Substitutions in a nanobody against a putative pre-16S rRNA nuclease

The target is a putative pre-16S rRNA nuclease from the unclassified Microgenomates group.

Target sequence: MRVLLGVDFGLKRVGLALARGELAEPWKVVELKKAVGEIARGADREGIEAIVVGLSEGAMARATREFARDINKKVGLPVFFQDETLSSQEMKEKLRQLPLKKRRGAIDHYVAAAVLQDFIDSRSSSRPTGVSHSTLDE

Starting nanobody, numbered sequentially along its chain: QVQLVESGGGLVRTGGSLRLSCAASGSDFDYILRKWYRQAPGLQREWIATINAKGGVKYASSVEGRFTGSRENEETVYLYLNNLEPEDTAVYYCEVSDFLRWADYWGQGTQVTVSS

Co-folded model of the target and the binder:
């Protein structure tokens, strides 16, 4: 049974999700400045074995890749990038229907879970094609 | 095809030491975890240690302080067994968790026997 961490990177906050098998679940939201340390502690405590970071094209891509390198350097675990999909965007749209204060806090770890779930589904299904993900070296 | 070769088991007296080794080939080393397990007769297989690609090691509480894992190079990891006791008698396995191929690979195991 694989234990995976999903990550939704942001410039102020980082959303985290955890999977202990085939189902990704929202876990917590942490401040960016504390995120690498929190991930390192979580890797030890929860037995995390690989990390999946959501990646989208645009202004955030470079910062996201730099954050992923910081994680890998700190914890030495495999890190993958998962293209943010329509499911991630649909989750964001559904959460935009909530009251503003709920949207500010509730979305990051749910987005991380959606990203992680897409990665898991692409790796463990009989349909391994059509999923965009990459490694740190790509 | 990932291939694993363990070695270094044997008979040792209580208080003795052994070094186990595991050579792996056929994997992308940045995308795997190297693990040690053991299985005593009649018991379930027990996780002992995990060695990551950067050489960091996590230990089961049952062996922490007595066993030391290390990474020699990309292919080879060691497990140093110190202050061995009869309850450490088991078949010791190395395992690769491969996250690129999405598969787990096991060695054949090496017997460690600790006598009084």
């Amino acid at each position: 049974m694989r234990v995976l961490l999903g990550v939704d990177f942001g410039l102020k906050r980082v959303g985290l999700a955890l999977a202990r098998g085939e189902l990704a679940e929202p876990w917590k939201v942490v401040e960016l400045k504390k995120a690498v340390g929190e991930i390192a502690r979580g890797a030890d405590r929860e037995g995390i074995e690989a990390i999946v970071v959501g990646l989208s094209e645009g202004a955030m891509a470079r910062a996201t890749r730099e954050f992923a390198r910081d994680i890998n350097k700190k914890v030495g675990l495999p890190v993958f990038f998962q293209d943010e999909t329509l499911s991630s965007q649909e989750m964001k749209e559904k959460l935009r229907q909530l009251p503003l204060k709920k949207r500010r806090g509730a979305i990051d770890h749910y987005v991380a879970a959606a990203v992680l779930q897409d990665f898991i589904d692409s790796r463990s299904s009989s349909r391994p094609t059509g999923v965009s993900h990459s490694t740190l070296d790509e | 095809q990932v291939q694993l070769v363990e070695s270094g088991g044997g008979l040792v007296r209580t208080g003795g030491s052994l070094r186990l080794s595991c050579a792996a080939s056929g994997s992308d080393f940045d995308y795997i975890l190297r693990k040690w397990y053991r299985q005593a007769p009649g018991l379930q297989r027990e996780w002992i240690a995990t060695i990551n690609a950067k050489g960091g090691v996590k230990y089961a509480s049952s062996v922490e302080g007595r066993f030391t894992g290390s990474r020699e190079n990309e292919e080879t990891v060691y497990l140093y067994l110190n202050n061995l006791e009869p309850e450490d008698t088991a078949v010791y396995y190395c395992e690769v968790s491969d996250f690129l191929r999405w598969a787990d690979y096991w060695g054949q195991g090496t017997q460690v026997t600790v006598s009084s």

All structures and binding outcomes here are computed predictions, not measurements.

What happens if the nanobody takes Lys35→Asn in CDR1 and Arg101→Leu in CDR3? Lys35 forms a salt bridge with target Glu49, while Arg101 has no lasting contact. Predicted affinity decreases sharply, and the mutant cannot be placed reliably on the target. The likely cause is that neutral asparagine cannot replace the charge pair, though Leu101 may contribute. The starting design remains the parent.

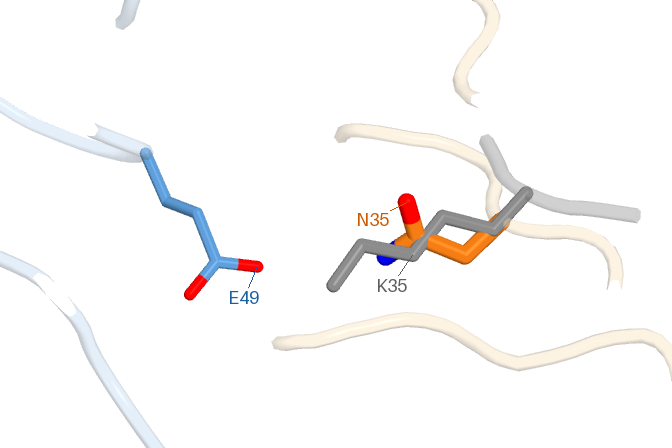
Lys35→Asn beside target Glu49, with the old side chain gray, the new one orange and the target blue. The close-ups each come from a single predicted structure, whose polar contacts are dashed; the description keeps to bonds found in a majority of the models.

How does Tyr31→Asn in CDR1 fare alongside Asp98→Asn in CDR3? Tyr31 lies against target Phe80 and Thr135 and hydrogen bonds to Thr135 and Asp137; Asp98 only grazes target Arg2. The calculation strongly disfavors the pair, so it is dropped. With no dependable bound structure, the loss of the ring cannot be separated from the loss of the charge.

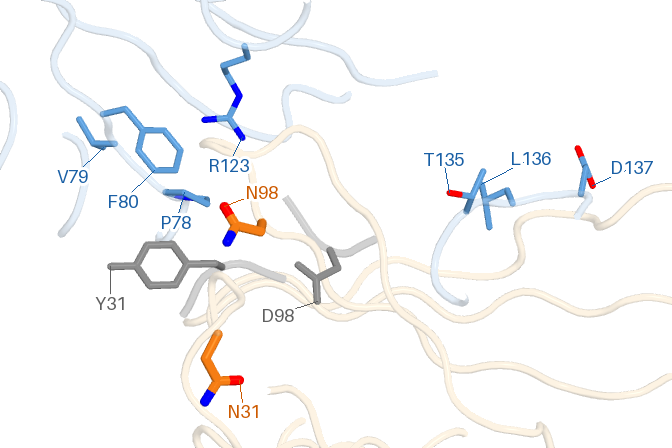
Tyr31→Asn and Asp98→Asn near target Phe80, Arg123, Thr135 and Asp137.

What does removing one methyl group do, as in Ala53→Gly? This CDR2 alanine makes only light contact with target Gly76. The mutant is predicted to bind better and becomes the parent. Gly53 forms a backbone-to-backbone hydrogen bond with Gly76, and binder Leu33 gains packing against target Pro78. Glycine's small size and flexibility may help the two loops settle together.

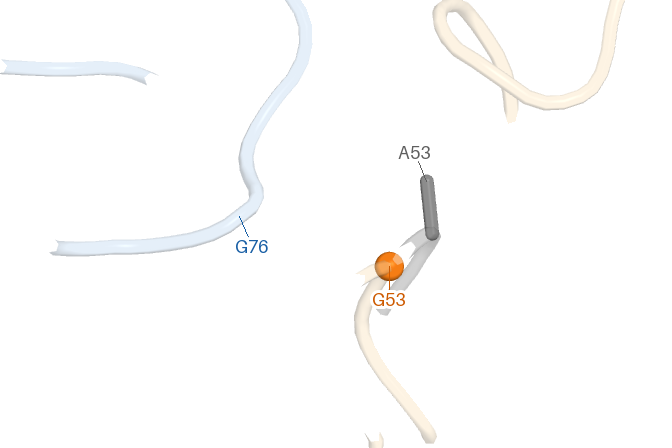
Ala53→Gly beside target Gly76.

What follows from Tyr31→Leu, which puts an aliphatic side chain where a ring rests on target Phe80 and Thr135? The substitution is predicted to be about neutral and is not kept. Leu31 holds no steady contact, and the nanobody shifts. Its Asp30 and Ile32 now meet target Pro78, while its Leu100 replaces Trp102 against target Phe119. These gains plausibly offset the losses.

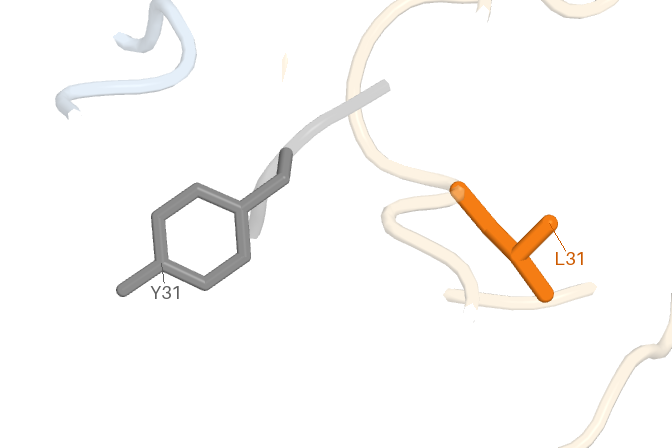
Tyr31→Leu, with the parent laid onto the mutant's pose.

And if one CDR1 residue grows while its neighbor shrinks, with Ile32→Tyr and Leu33→Gly? Ile32 brushes target Pro78, whereas Leu33 nestles against target Glu49, Leu77 and Pro78. This mutant is far inferior by the score, and the parent stays. Neither new residue keeps a contact. The nanobody moves, finding a few new contacts but losing the CDR2 hydrogen bonds to target Val75 and Gly76. Leu33 may help seat the binder, although the tyrosine could also disturb it.

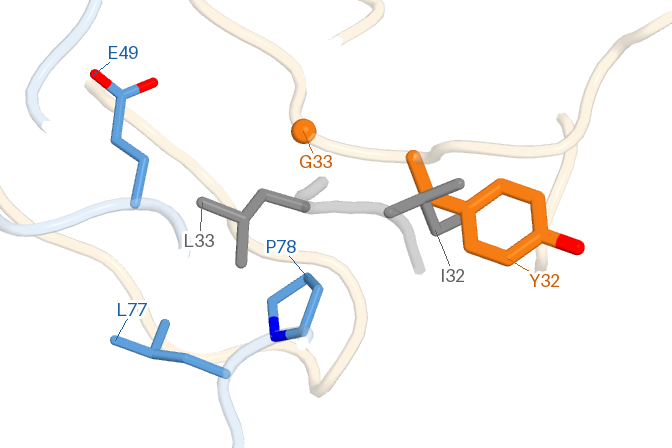
Ile32→Tyr and Leu33→Gly near target Glu49, Leu77 and Pro78.

Where do Tyr31→Phe and Lys58→Tyr lead? Tyr31 contacts target Phe80 and Thr135, and Lys58 in CDR2 holds target Asp44 through a salt bridge and a hydrogen bond to its backbone. The combination is predicted to be highly deleterious and is discarded. No reliable pose emerges. Since phenylalanine preserves the ring, the missing positive charge is the stronger suspect, though it is not tested alone.

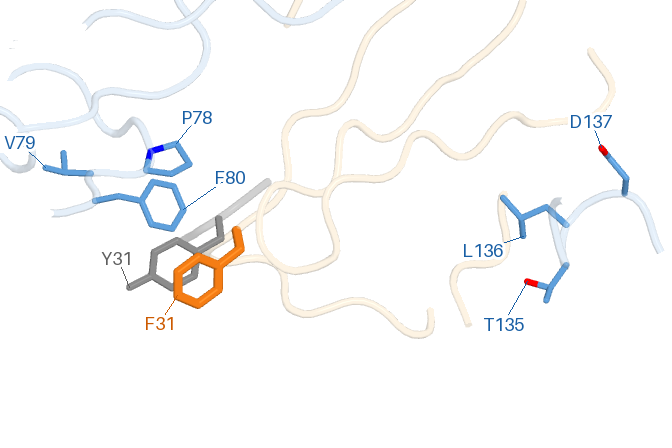
Tyr31→Phe near target Phe80, Thr135 and Asp137.

What about Tyr31→Arg together with the reversion Gly53→Ala? The tyrosine leans on target Phe80 and Thr135, and the glycine bonds to the backbone of target Gly76. Predicted affinity decreases, leaving the parent in place. Arg31 merely skims target Pro78, and binder Trp102 trades target Phe119 for Ile120 and Ser124. Ala53 retains the backbone hydrogen bond, so that bond does not require glycine. Lost packing at position 31 may matter, as may the restored methyl group.

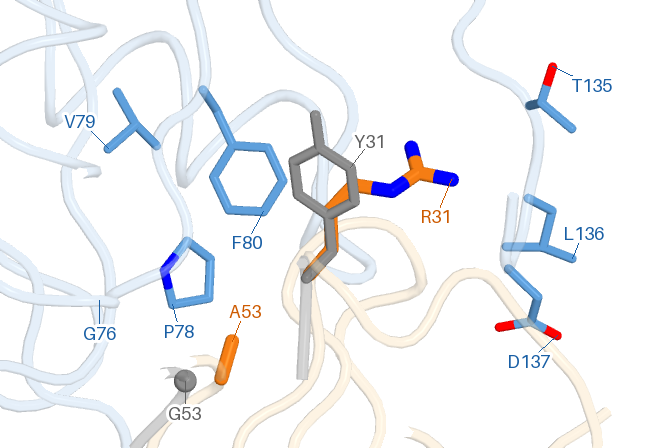
Tyr31→Arg and Gly53→Ala near target Gly76, Pro78, Phe80 and Thr135.

How does the interface respond to the added bulk of Leu33→Phe and Gly53→Ile? Leu33 sits against target Glu49, Leu77 and Pro78, and Gly53 pairs with the backbone of target Gly76. The mutant is predicted to bind much worse and is set aside. It has no trustworthy pose, but crowding is a reasonable inference, because both enlarged residues would face the same short target loop.

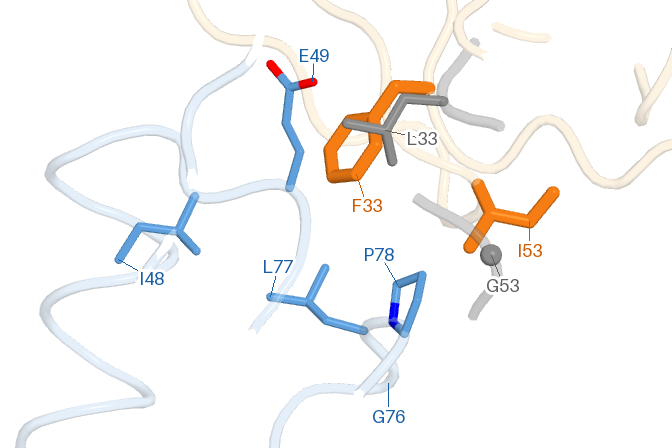
Leu33→Phe and Gly53→Ile near target Glu49, Gly76, Leu77 and Pro78.

What if two leucines change, through Leu33→Asn and Leu100→Val? The first covers target Glu49, Leu77 and Pro78; the second, in CDR3, lightly touches target Phe80, Arg123 and Thr135. Predicted affinity falls steeply, and neither substitution is retained. The complex is left uncertain. A polar amide would suit the target's leucine and proline poorly, which points toward position 33 without clearing the valine.

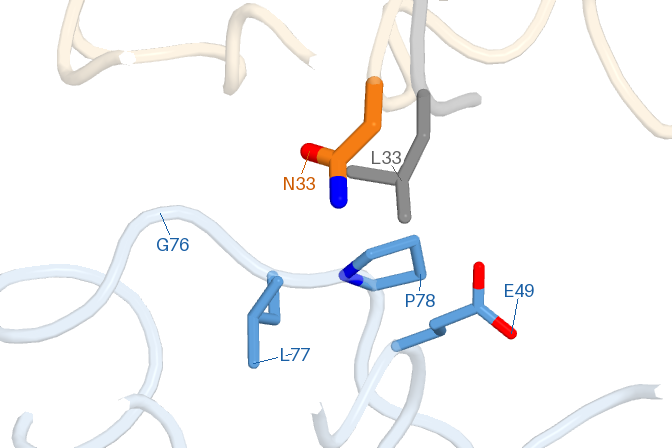
Leu33→Asn laid onto the parent's pose, near target Glu49, Leu77 and Pro78.

What comes of adding one tryptophan and removing another, with Tyr31→Trp and Trp102→Val? Tyr31 meets target Phe80 and Thr135, while Trp102 in CDR3 spans target Arg2, Phe119 and Arg123. The exchange is heavily disfavored by the calculation and goes no further. No convincing complex is found. Valine probably cannot cover the surface that the indole does, and the larger ring at position 31 may add its own cost.

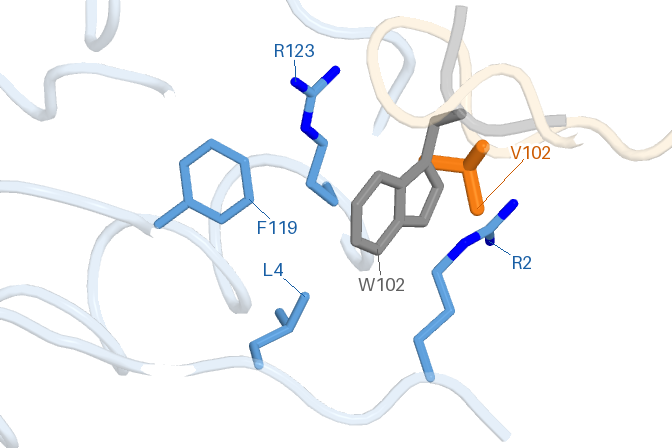
Trp102→Val laid onto the parent's pose, near target Arg2, Leu4, Phe119 and Arg123.

How do Asp28→Glu and Phe99→Lys compare with the parent? Asp28 in CDR1 has no regular partner, and Phe99 in CDR3 lies among target Arg2, Leu4, Glu49, Ala50 and Phe80. By the score the mutant is greatly inferior, so the parent stands. Its placement is unresolved. The likelier culprit is lysine, which would bring a charge into a largely nonpolar site, apparently at a cost that nearby Glu49 cannot repay.

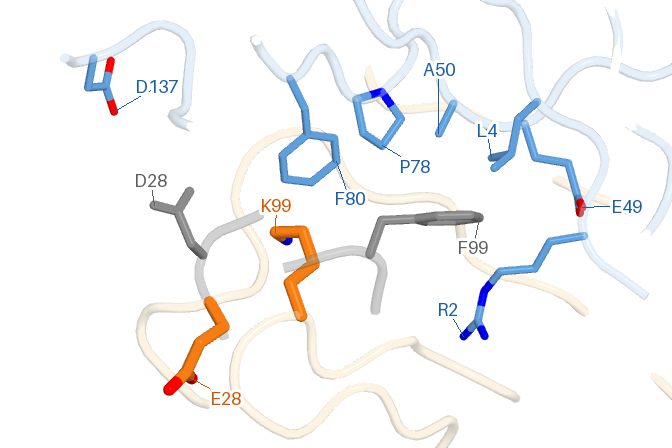
Asp28→Glu and Phe99→Lys laid onto the parent's pose, near target Leu4, Glu49, Phe80 and Asp137.

What is the effect of Tyr31→Ser with Ile32→Met? Tyr31 rests on target Phe80 and Thr135, and Ile32 just reaches target Pro78. Predicted affinity increases, and this mutant, still carrying Gly53, becomes the parent. Ser31 keeps contact with Phe80, and Met32 only brushes Pro78. Binder Trp102 leaves target Phe119 for Ile120 and Ser124, but it does so in the disfavored Arg31 mutant too. The contacts therefore do not explain the gain, and neither substitution can take sole credit.

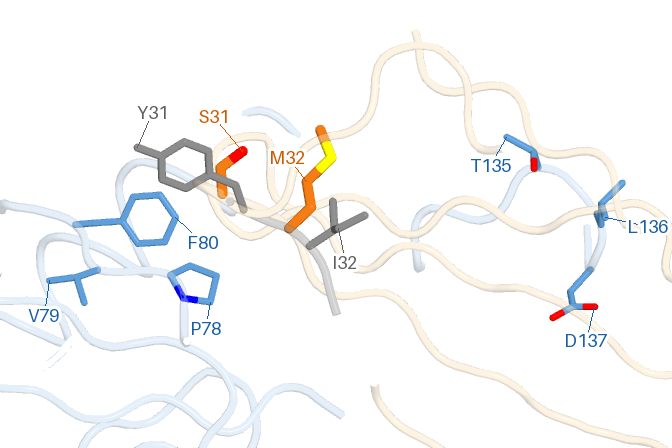
Tyr31→Ser and Ile32→Met near target Pro78, Phe80 and Thr135.

What does Asp104→Pro do to CDR3, where the aspartate forms a salt bridge with target Arg2? It is predicted to be severely deleterious and is rejected. The mutant has no well-defined binding mode. Proline removes the charge and restricts the backbone, so it may also distort the loop that carries binder Phe99 and Trp102.

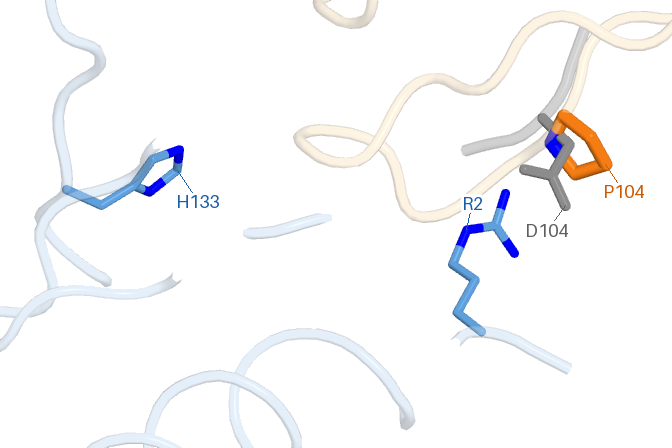
Asp104→Pro near target Arg2 and His133.

And Asp104→Tyr, which offers target Arg2 a ring in place of that salt bridge? The mutant is predicted to bind worse than the parent, though less drastically, and Asp104 stays. Tyr104 lies against Arg2 and binder Trp102 gains a backbone hydrogen bond to it, while binder Leu33 loses its packing on target Leu77. Both substitutions suggest that this arginine is better served by a negative charge.

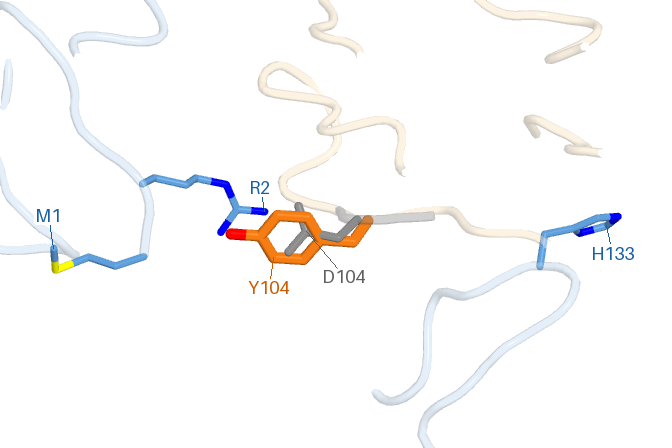
Asp104→Tyr near target Met1, Arg2 and His133.

What happens one residue along, with Tyr105→His? This CDR3 tyrosine makes no persistent contact with the target. The calculation disfavors the substitution, and it is not carried forward. His105 has no steady partner either, yet binder Leu33 loses its packing on target Pro78. Direct contacts offer no explanation; the tyrosine may support the loop's shape.

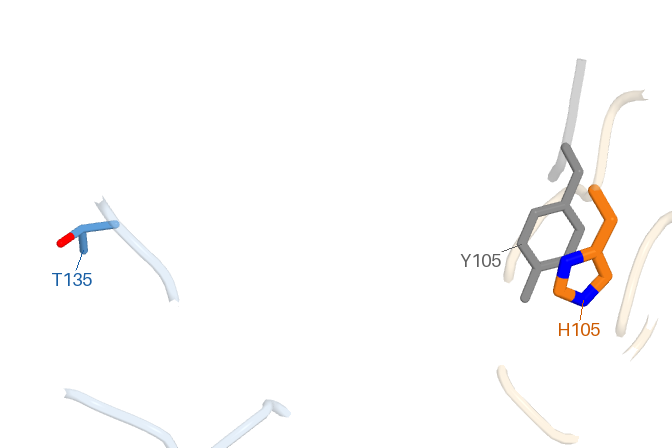
Tyr105→His near target Thr135.

How do two aliphatic replacements, Phe99→Val and Tyr105→Leu, fare? Phe99 touches target Arg2, Leu4, Glu49, Ala50 and Phe80, while Tyr105 holds no stable contact. A large decrease in predicted affinity leaves the parent unchanged. In a shifted pose, Val99 keeps Leu4, Ala50 and Phe80 and adds target Phe119, but gives up Arg2 and Glu49. Binder Ser31 also loses Phe80. Hydrophobicity alone may not suffice at position 99, although Leu105 could share the blame.

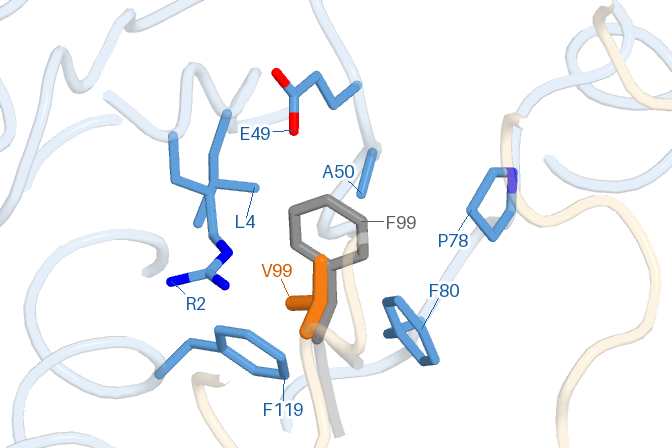
Phe99→Val among target Arg2, Leu4, Glu49, Ala50, Phe80 and Phe119.

What results from Leu33→Ile and Trp102→Glu? Leu33 contacts target Glu49, Leu77 and Pro78. In this parent, Trp102 lies against target Arg2, Leu4, Ile120, Arg123 and Ser124 and hydrogen bonds to target Glu22. The mutant is predicted to bind far worse and is not adopted. No credible pose remains. Despite the nearby arginines, glutamate probably cannot replace the indole's broad packing and may repel Glu22. Isoleucine's different branching could matter as well.

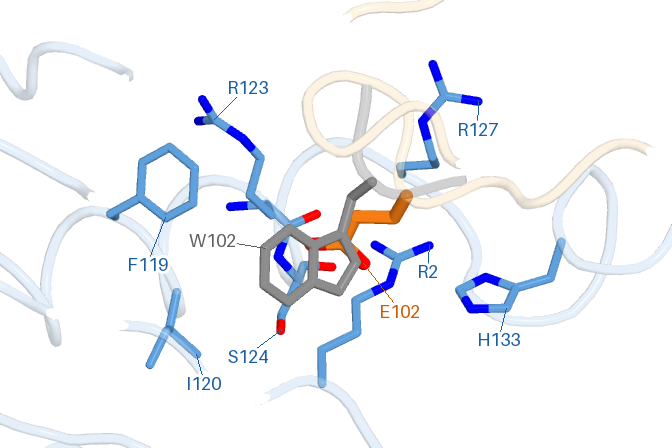
Trp102→Glu near target Arg2, Ile120, Arg123 and Ser124.

The best design overall carries Tyr31→Ser, Ile32→Met and Ala53→Gly. It is predicted to bind far better than the starting nanobody, and its interface is modelled with confidence.

Final sequence: QVQLVESGGGLVRTGGSLRLSCAASGSDFDSMLRKWYRQAPGLQREWIATINGKGGVKYASSVEGRFTGSRENEETVYLYLNNLEPEDTAVYYCEVSDFLRWADYWGQGTQVTVSS

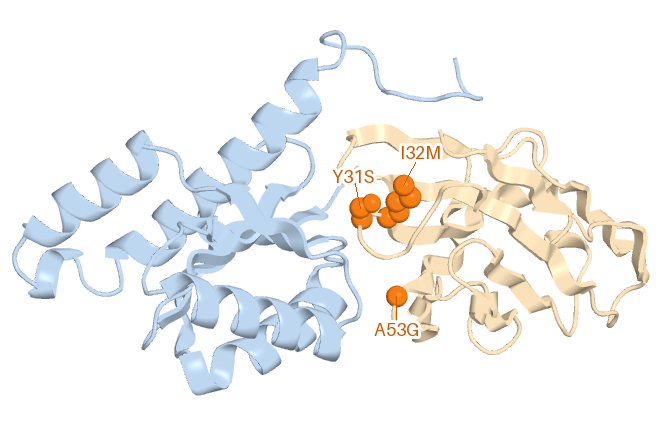
The whole final complex, with the target pale blue, the nanobody pale orange and the side chains that differ from the start as orange spheres.

What, then, does this target want from a binder? The predictions favor two large aromatic side chains in CDR3: Phe99 against target Leu4, Ala50 and Phe80, and Trp102 between target Arg2 and the helix bearing Ile120 and Arg123. They also favor a medium-sized hydrophobic residue, Leu33, against target Leu77 and Pro78. Around this packing, binder Lys35, Lys58 and Asp104 complement the charges of target Glu49, Asp44 and Arg2, respectively. Of these six positions, only 104 is tested alone, so the case for the others rests on contacts and paired substitutions.

The calculation also prefers glycine at binder position 53, where it joins Asn52 and Lys54 in hydrogen bonding to the target backbone from Lys73 to Gly76. Binder position 31 needs no ring, and serine there is favored in combination with Met32. The changes to avoid, by these predictions, are shrinking or charging the two aromatics, altering the size or polarity of Leu33, adding bulk at position 53 and removing the salt bridges. Binder Tyr105 is also worth keeping, even though it has no steady contact with the target.